A two-helix minibinder against an Imm45 family immunity protein

A loop tyrosine, set between an arginine and a proline, is the landmark of this site on an Imm45 family immunity protein from Asaia. Around it lie a short stretch of strand and several loops, some carrying acidic residues. The binder is a 71-residue minibinder that meets the site with two helices.

Target sequence: MNNFTKITLLKRDFVSSGCVFRLPARYPYESIVDFMLCRVPSSDSYFGLIVTTGYKAGIIFQLLPAECLHDSAAVSLSWIKDNWNKWIYEDCSIDEVLFSEGYLAEPDQGTSEG

Starting binder sequence: NSEESERLKRIIRSLRRQIAALRAQIKELREEAEQSGDKEKIEAQIDETFDRIVYLNEQEYVYILLEAANQ

Backbone model:
Amino acid sequence: MNNFTKITLLKRDFVSSGCVFRLPARYPYESIVDFMLCRVPSSDSYFGLIVTTGYKAGIIFQLLPAECLHDSAAVSLSWIKDNWNKWIYEDCSIDEVLFSEGYLAEPDQGTSEG
Amino acid sequence: NSEESERLKRIIRSLRRQIAALRAQIKELREEAEQSGDKEKIEAQIDETFDRIVYLNEQEYVYILLEAANQ
Repeated sequence: MNNFTKITLLKRDFVSSGCVFRLPARYPYESIVDFMLCRVPSSDSYFGLIVTTGYKAGIIFQLLPAECLHDSAAVSLSWIKDNWNKWIYEDCSIDEVLFSEGYLAEPDQGTSEG
Repeated sequence: NSEESERLKRIIRSLRRQIAALRAQIKELREEAEQSGDKEKIEAQIDETFDRIVYLNEQEYVYILLEAANQ
């Protein structure tokens, strides 16, 4: 079950790795694309954005600058909102972006082929 | 060394500027695709520009790792 909400409704100061931005997109993406906040070792901020849906899945398309940091371990939500079009995606409004803490992983204890 | 570190940092900054310029090109091409009757030709240009961004991002990361190792 995916829990997505409008990013503009969030009441918090930061977002963490693994979180997902779902947004309307234009070519060469499909009409909806997900970007995930991910760790990028040794980069300026140690954060980047990876595509997680569609034909472009697996591409790290942006390394984030040190200015994005909330503290040493998270990304500022206000920076994301203020810099959305410049740093993240130029062809949608931040008002159209949905947010999730991440894809739900369920325990795999019941899946056995024994 | 400090001289090699400065060289690597200049390369990283240049790659970042090139990526930003290519993102601006894609935005312009998307607007052209809305107005043009030859959408397939413009989408091929977007594909090429997107692939260049991906390549440059990979190069930027390589240089970031080299600069970190030089410290």

All structures here are computed, and each effect on binding is a judgment from the modelled interface, not a measurement.

At the start, binder helix 1 offers mostly charged side chains to the target's R26, D44, E90 and D91. Helix 2 lies across the target's Y27 and P28 and continues past I59, F61 and L63. Each round mutates the template, meaning the best design so far, and is compared with it.

Round 1. Against the template, R30→Y likely loses on binding by a wide margin. In helix 1, R30 rests against the target's R26, Y89 and D91, hydrogen bonds to the Y27 backbone, and forms salt bridges with E90 and D91. The tyrosine variant cannot be placed on the target with confidence, so its contacts are unknown. A large, rigid ring may fit poorly among these loops.

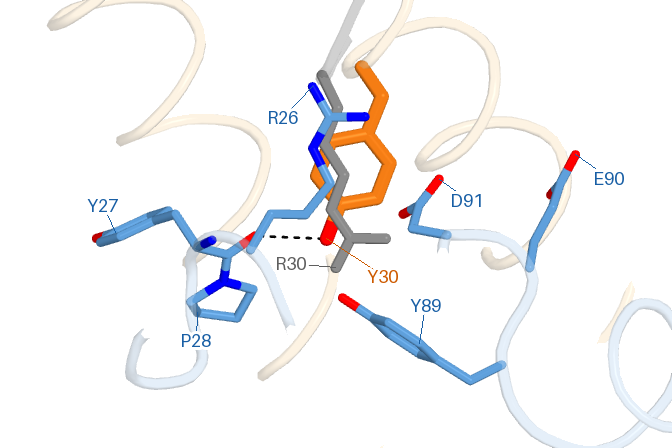
R30→Y beside target R26, Y27, E90 and D91, with the old side chain gray, the new one orange and target residues blue. Here and below, any dashes link polar atoms that lie close in one sampled model; the text follows the consensus of the predictions, so the two can differ.

Round 2. Next to the template, the K9→R + E34→D variant is predicted to bind better. Position 9, early in helix 1, has no steady target contact as either lysine or arginine in this comparison. The shorter D34 keeps the salt bridge to the target's R26 but no longer lies against that side chain. These contacts do not explain the gain, and neither mutation can claim it alone. Both enter the template.

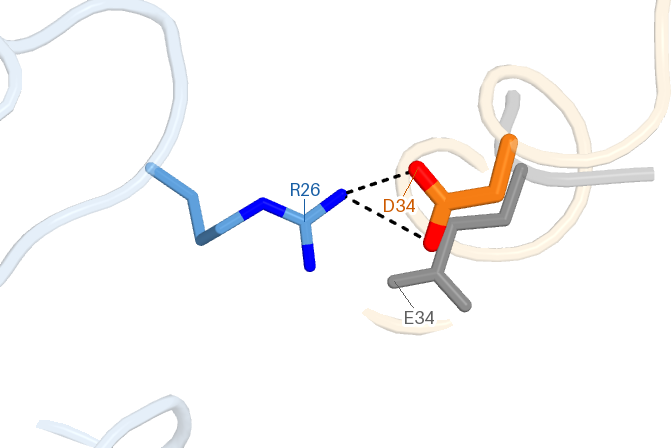
E34→D next to the target's R26.

Round 3. Given D47→Q, predicted binding drops. In helix 2, D47 both touches the target's Y27 and hydrogen bonds to it. Glutamine keeps the touch and loses the bond, which suggests that the short carboxylate is the better partner for this tyrosine. A salt bridge appears between binder R9 and target D44, but the variant still falls short and D47 stays.

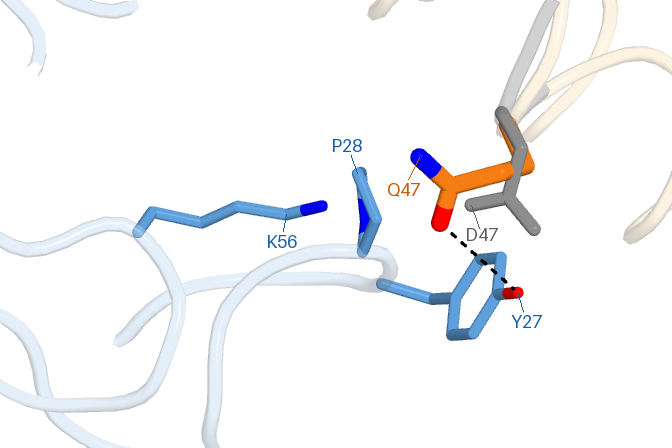
D47→Q with the target's Y27, P28 and K56.

Round 4. The K27→Q + Y61→T change is predicted to hurt binding badly. Binder Q27 still leans on the target's E90, but has a hydrogen bond to D91 where lysine had a salt bridge. On helix 2, Y61 covers the target's V40, P41 and L63 and hydrogen bonds to the P41 backbone, whereas the small threonine only meets S42. Losing that aromatic cover is a plausible cause, though the two mutations are not separated. Neither is kept.

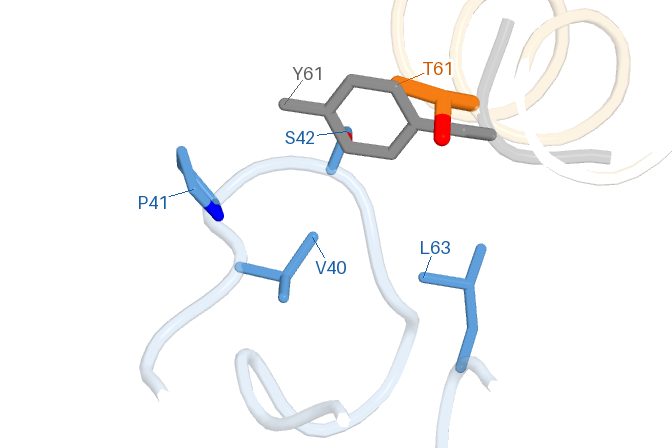
Y61→T among the target's V40, P41, S42 and L63.

Round 5. For the R30→H variant, we'd expect binding on par with the template's. Histidine keeps the contact with the target's R26 and the hydrogen bond to the Y27 backbone. A hydrogen bond to D91 replaces arginine's salt bridges with E90 and D91, and binder K27 also loses its bridge to D91. Those charge pairs therefore seem dispensable, and the smaller ring is tolerated where tyrosine is not. The template keeps R30.

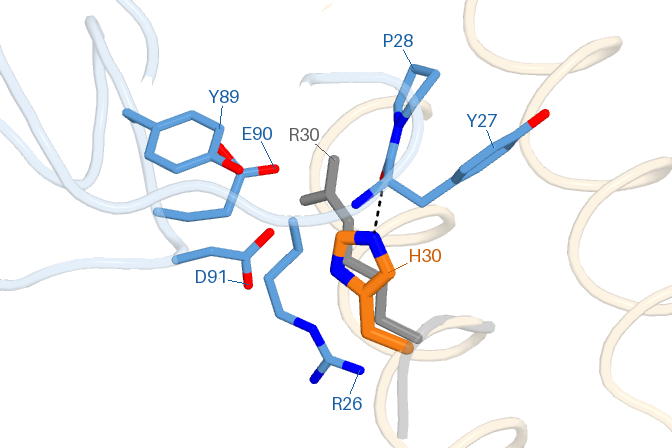
R30→H with the target's R26, Y27, E90 and D91.

Round 6. On a quick pass, D34→E + E43→R seems to hurt predicted binding severely. E34 still forms the salt bridge with the target's R26, and binder R43 touches Y27 as the glutamate did. Further along helix 2, F50 loses contact with the target's I59. The charge reversal at position 43 may be unwelcome so near the target's R26, but the simultaneous return to E34 leaves the cause open. Both mutations are dropped.

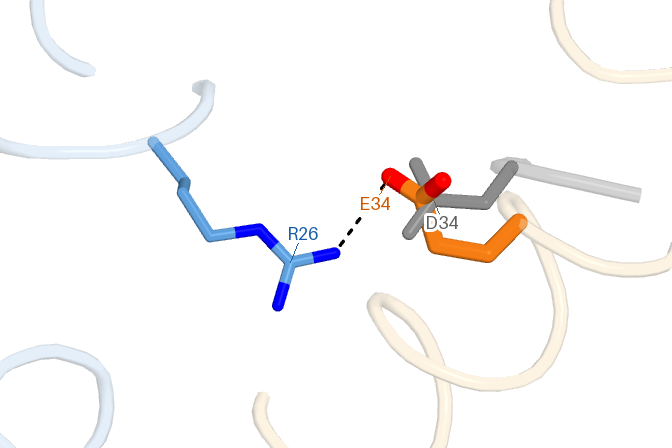
D34→E facing the target's R26.

Round 7. Against the template, I46→Y likely loses heavily on binding. I46, in helix 2, sits on the target's Y27 and P28, a nonpolar surface that suits an aliphatic side chain. With tyrosine, the prediction settles on no reliable arrangement of the complex. The ring is probably too bulky for this spot, and I46 is retained.

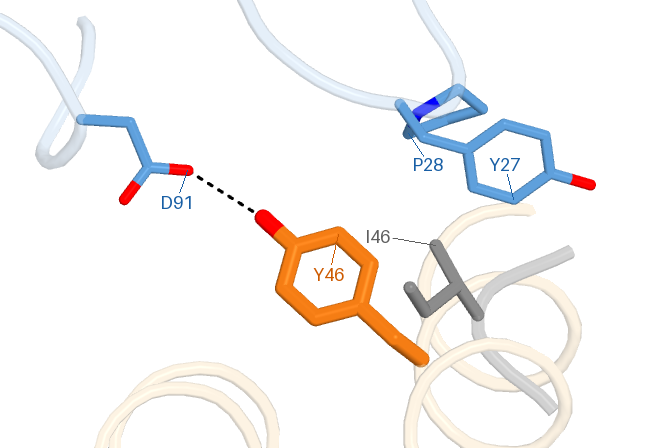
I46→Y with the target's Y27, P28 and D91.

Round 8. Next to the template, the R23→Y + E67→S variant is predicted to bind far worse. R23 of helix 1, which in the starting design reaches the target's E90 and the I88 backbone, hydrogen bonds to Q62 in the current template. E67, near the end of helix 2, only grazes the target's S43. The variant has no trustworthy binding mode and is set aside. Position 23 is the likelier cause, although this pair cannot establish that.

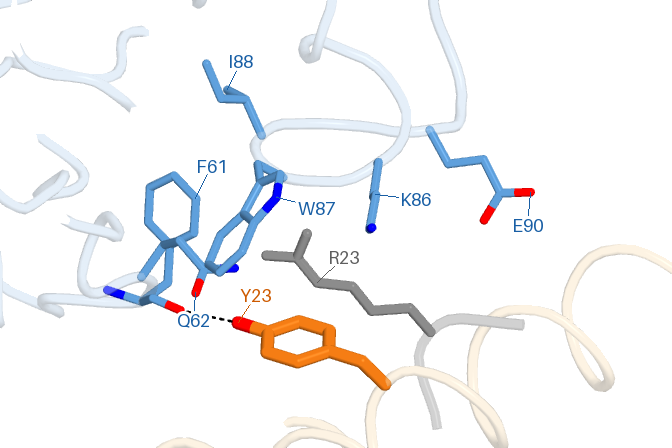
R23→Y with the target's F61, Q62, W87 and E90.

Round 9. Given R23→E, predicted binding drops sharply. The complex again cannot be modelled with confidence, and this time position 23 alone is responsible. Glutamate is shorter than arginine, cannot donate a hydrogen bond to the target's Q62, and brings negative charge near E90. Any of these could contribute, and R23 stays.

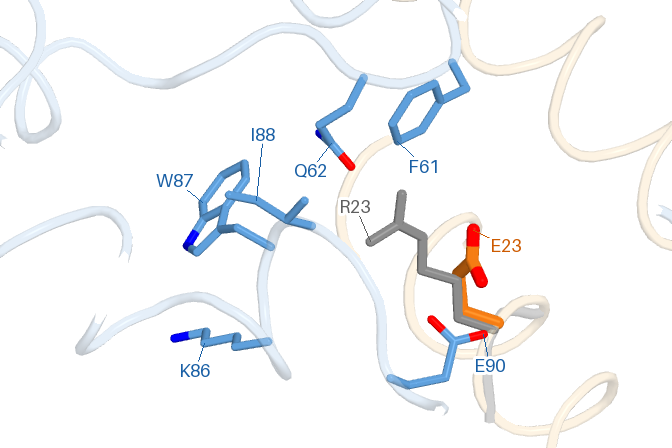
R23→E laid onto the earlier design's pose, near the target's F61, Q62 and E90.

Round 10. The R23→P change is predicted to hurt binding greatly. Proline has nothing to offer the target's Q62, and no dependable placement of the binder emerges. It may also kink helix 1, but since helix-friendly glutamate fares as poorly, losing arginine's long donor side chain is the simpler explanation. The template is unchanged.

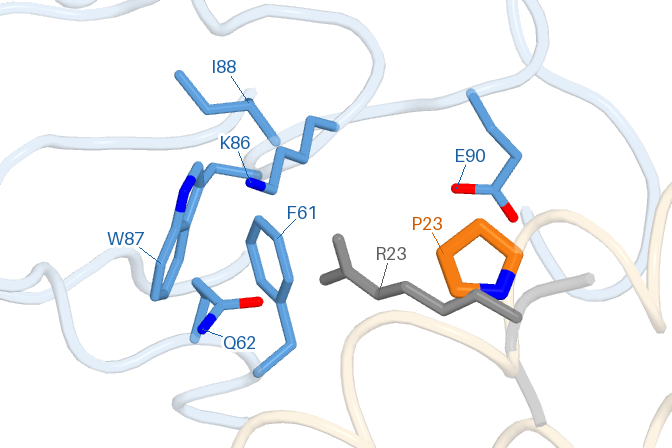
R23→P laid onto the earlier design's pose, near the target's F61, Q62 and W87.

Round 11. For the N57→I variant, we'd expect stronger binding than the template's. In helix 2, N57 touches the target's F61 and hydrogen bonds to its backbone. Isoleucine gives up that bond and sets a nonpolar side chain against the phenylalanine, while binder R23 gains a hydrogen bond to the F61 backbone. The strand thus keeps a polar partner and probably gains a better hydrophobic one. I57 joins the template.

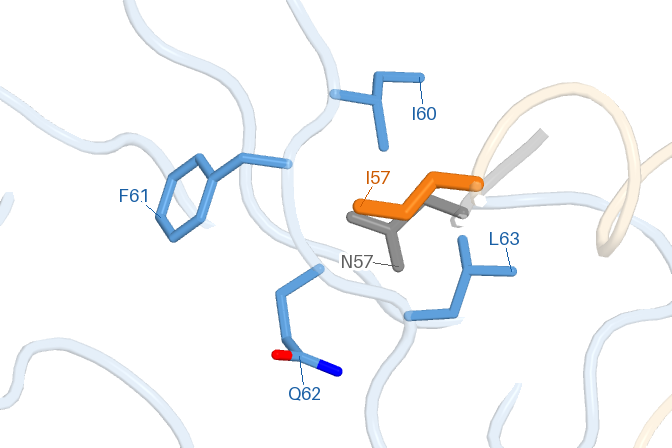
N57→I against the target's I60, F61, Q62 and L63.

Round 12. At first look, D34→H + I64→A seems to hurt predicted binding. H34 loses the salt bridge to the target's R26 and finds no lasting replacement. On helix 2, I64 only brushes the target's S42, S43 and L63, while A64 settles against S42. Nearby, binder Y61 trades its hydrogen bond to the target's P41 backbone for a nonpolar contact, L65 also meets P41, and E67 hydrogen bonds to S43. Either the lost salt bridge or this rearrangement could account for the decline, and neither mutation is kept.

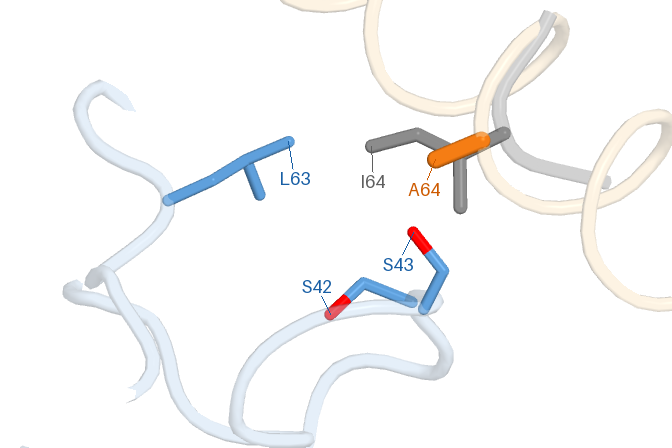
I64→A beside the target's S42, S43 and L63.

Round 13. Against the template, R23→S + E43→L likely loses on binding, and by a lot. R23 now hydrogen bonds to both the target's Q62 and the F61 backbone, and binder E43 rests on Y27. The variant yields no credible complex and is discarded. Serine is presumably too short to stand in for arginine, in line with the other replacements at position 23, so little can be concluded about L43.

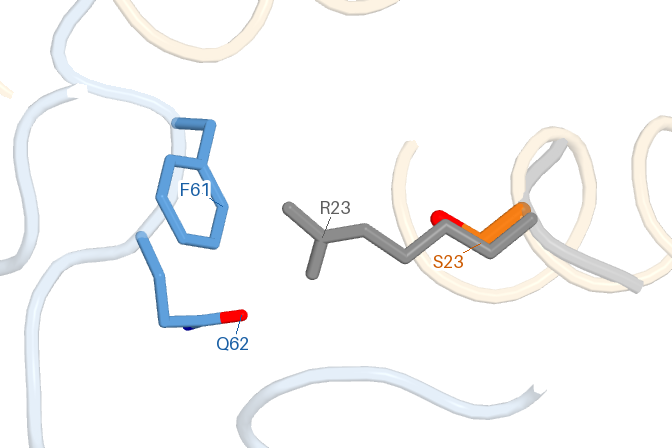
R23→S laid onto the earlier design's pose, near the target's F61 and Q62.

Round 14. Next to the template, the R9→Q + I46→V variant is predicted to bind much worse. In this comparison R9 has a salt bridge to the target's D44, which neutral glutamine loses. V46 still touches the target's Y27 and P28, with one carbon fewer to cover them. Binder Y61 again exchanges its backbone hydrogen bond for a nonpolar contact with the target's P41, joined by L65. The lost charge and the thinner packing are both candidates, and the template keeps R9 and I46.

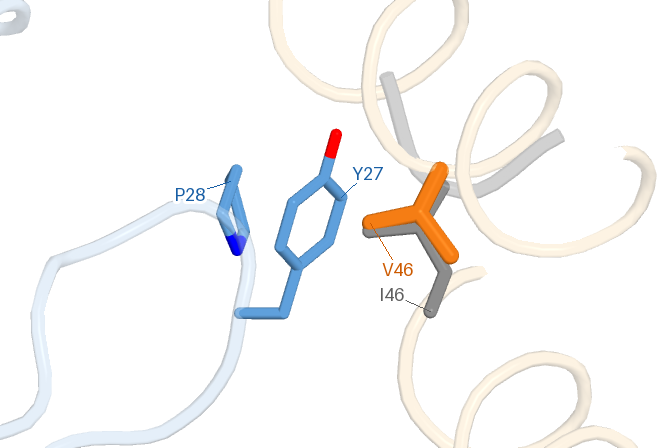
I46→V over the target's Y27 and P28.

Round 15. Given I19→V + R30→N, predicted binding rises. Position 19, in helix 1, has no steady target contact before or after. N30 gives up the salt bridge to the target's D91 but, like histidine, preserves the contact with R26 and the hydrogen bond to the Y27 backbone. Binder I64 also comes to rest on the target's S43. A compact hydrogen-bond donor appears sufficient at position 30, though the gain belongs to the pair. Both mutations enter the template.

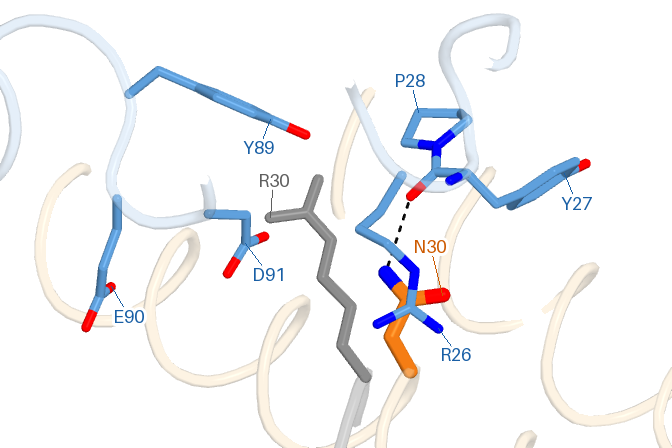
R30→N with the target's R26, Y27, E90 and D91.

Round 16. The I57→N change is predicted to hurt binding substantially. Asparagine hydrogen bonds to the backbone of the target's I60 and F61, but the packing against F61 is gone. Binder Y61 loses its hydrogen bond to the target's P41 as it and L65 move against that proline, and I64 meets S42. This reversal agrees with round 11: nonpolar contact with F61 appears to be worth more here than backbone hydrogen bonds. I57 stays.

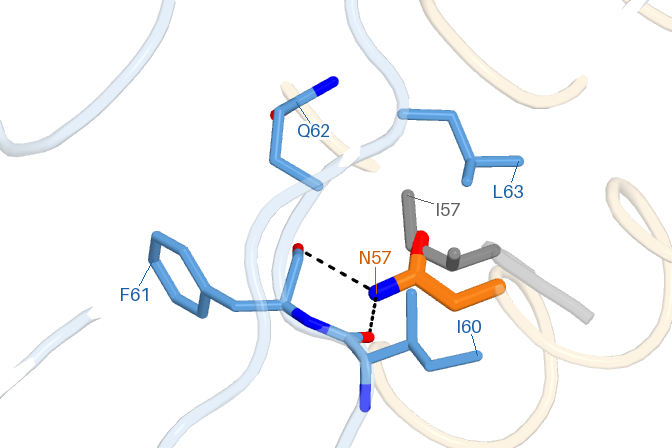
I57→N against the target's I60, F61, Q62 and L63.

The best design overall is the round 15 template, carrying K9→R + I19→V + R30→N + E34→D + N57→I. Its interface is modelled with confidence, and it is predicted to bind far better than the starting design.

Final binder sequence: NSEESERLRRIIRSLRRQVAALRAQIKELNEEADQSGDKEKIEAQIDETFDRIVYLIEQEYVYILLEAANQ

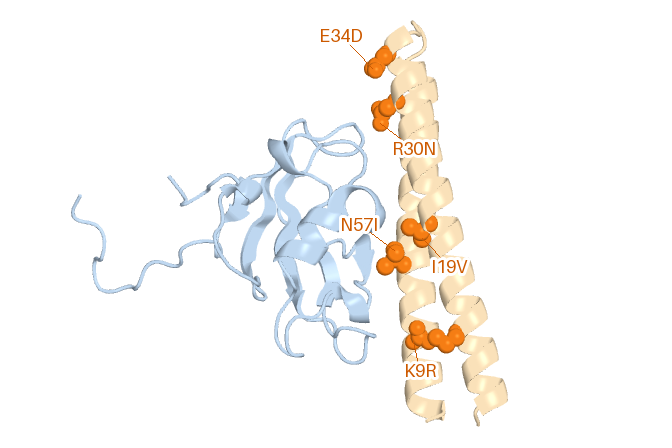
The final complex, with the target pale blue, the binder pale orange and the side chains that differ from the start as orange spheres.

For this target, the predictions favor a mostly nonpolar face on helix 2, with well-placed polar groups around it. Single mutations support isoleucine at binder position 57 against the target's F61, and aspartate at 47 to hydrogen bond with Y27. Position 46 does best with isoleucine over the target's Y27 and P28. Binder F50 spans the target's P28, Y29, K56 and I59, with V54 also on I59, though neither is varied. A large aromatic at 61, covering the target's V40 and L63, is supported only by a paired mutation.

On helix 1, the predictions favor arginine at 23 to reach the target's Q62 and F61 backbone, and a hydrogen-bond donor at 30 for the Y27 backbone, which need not be charged. Less firmly, they favor aspartate at 34 opposite the target's R26, and arginine at 9, which joins R16 in pairing with D44. They argue against replacing R23, against tyrosine at 30 or 46, against glutamine at 47, and against trading the packing at 57 for asparagine's hydrogen bonds.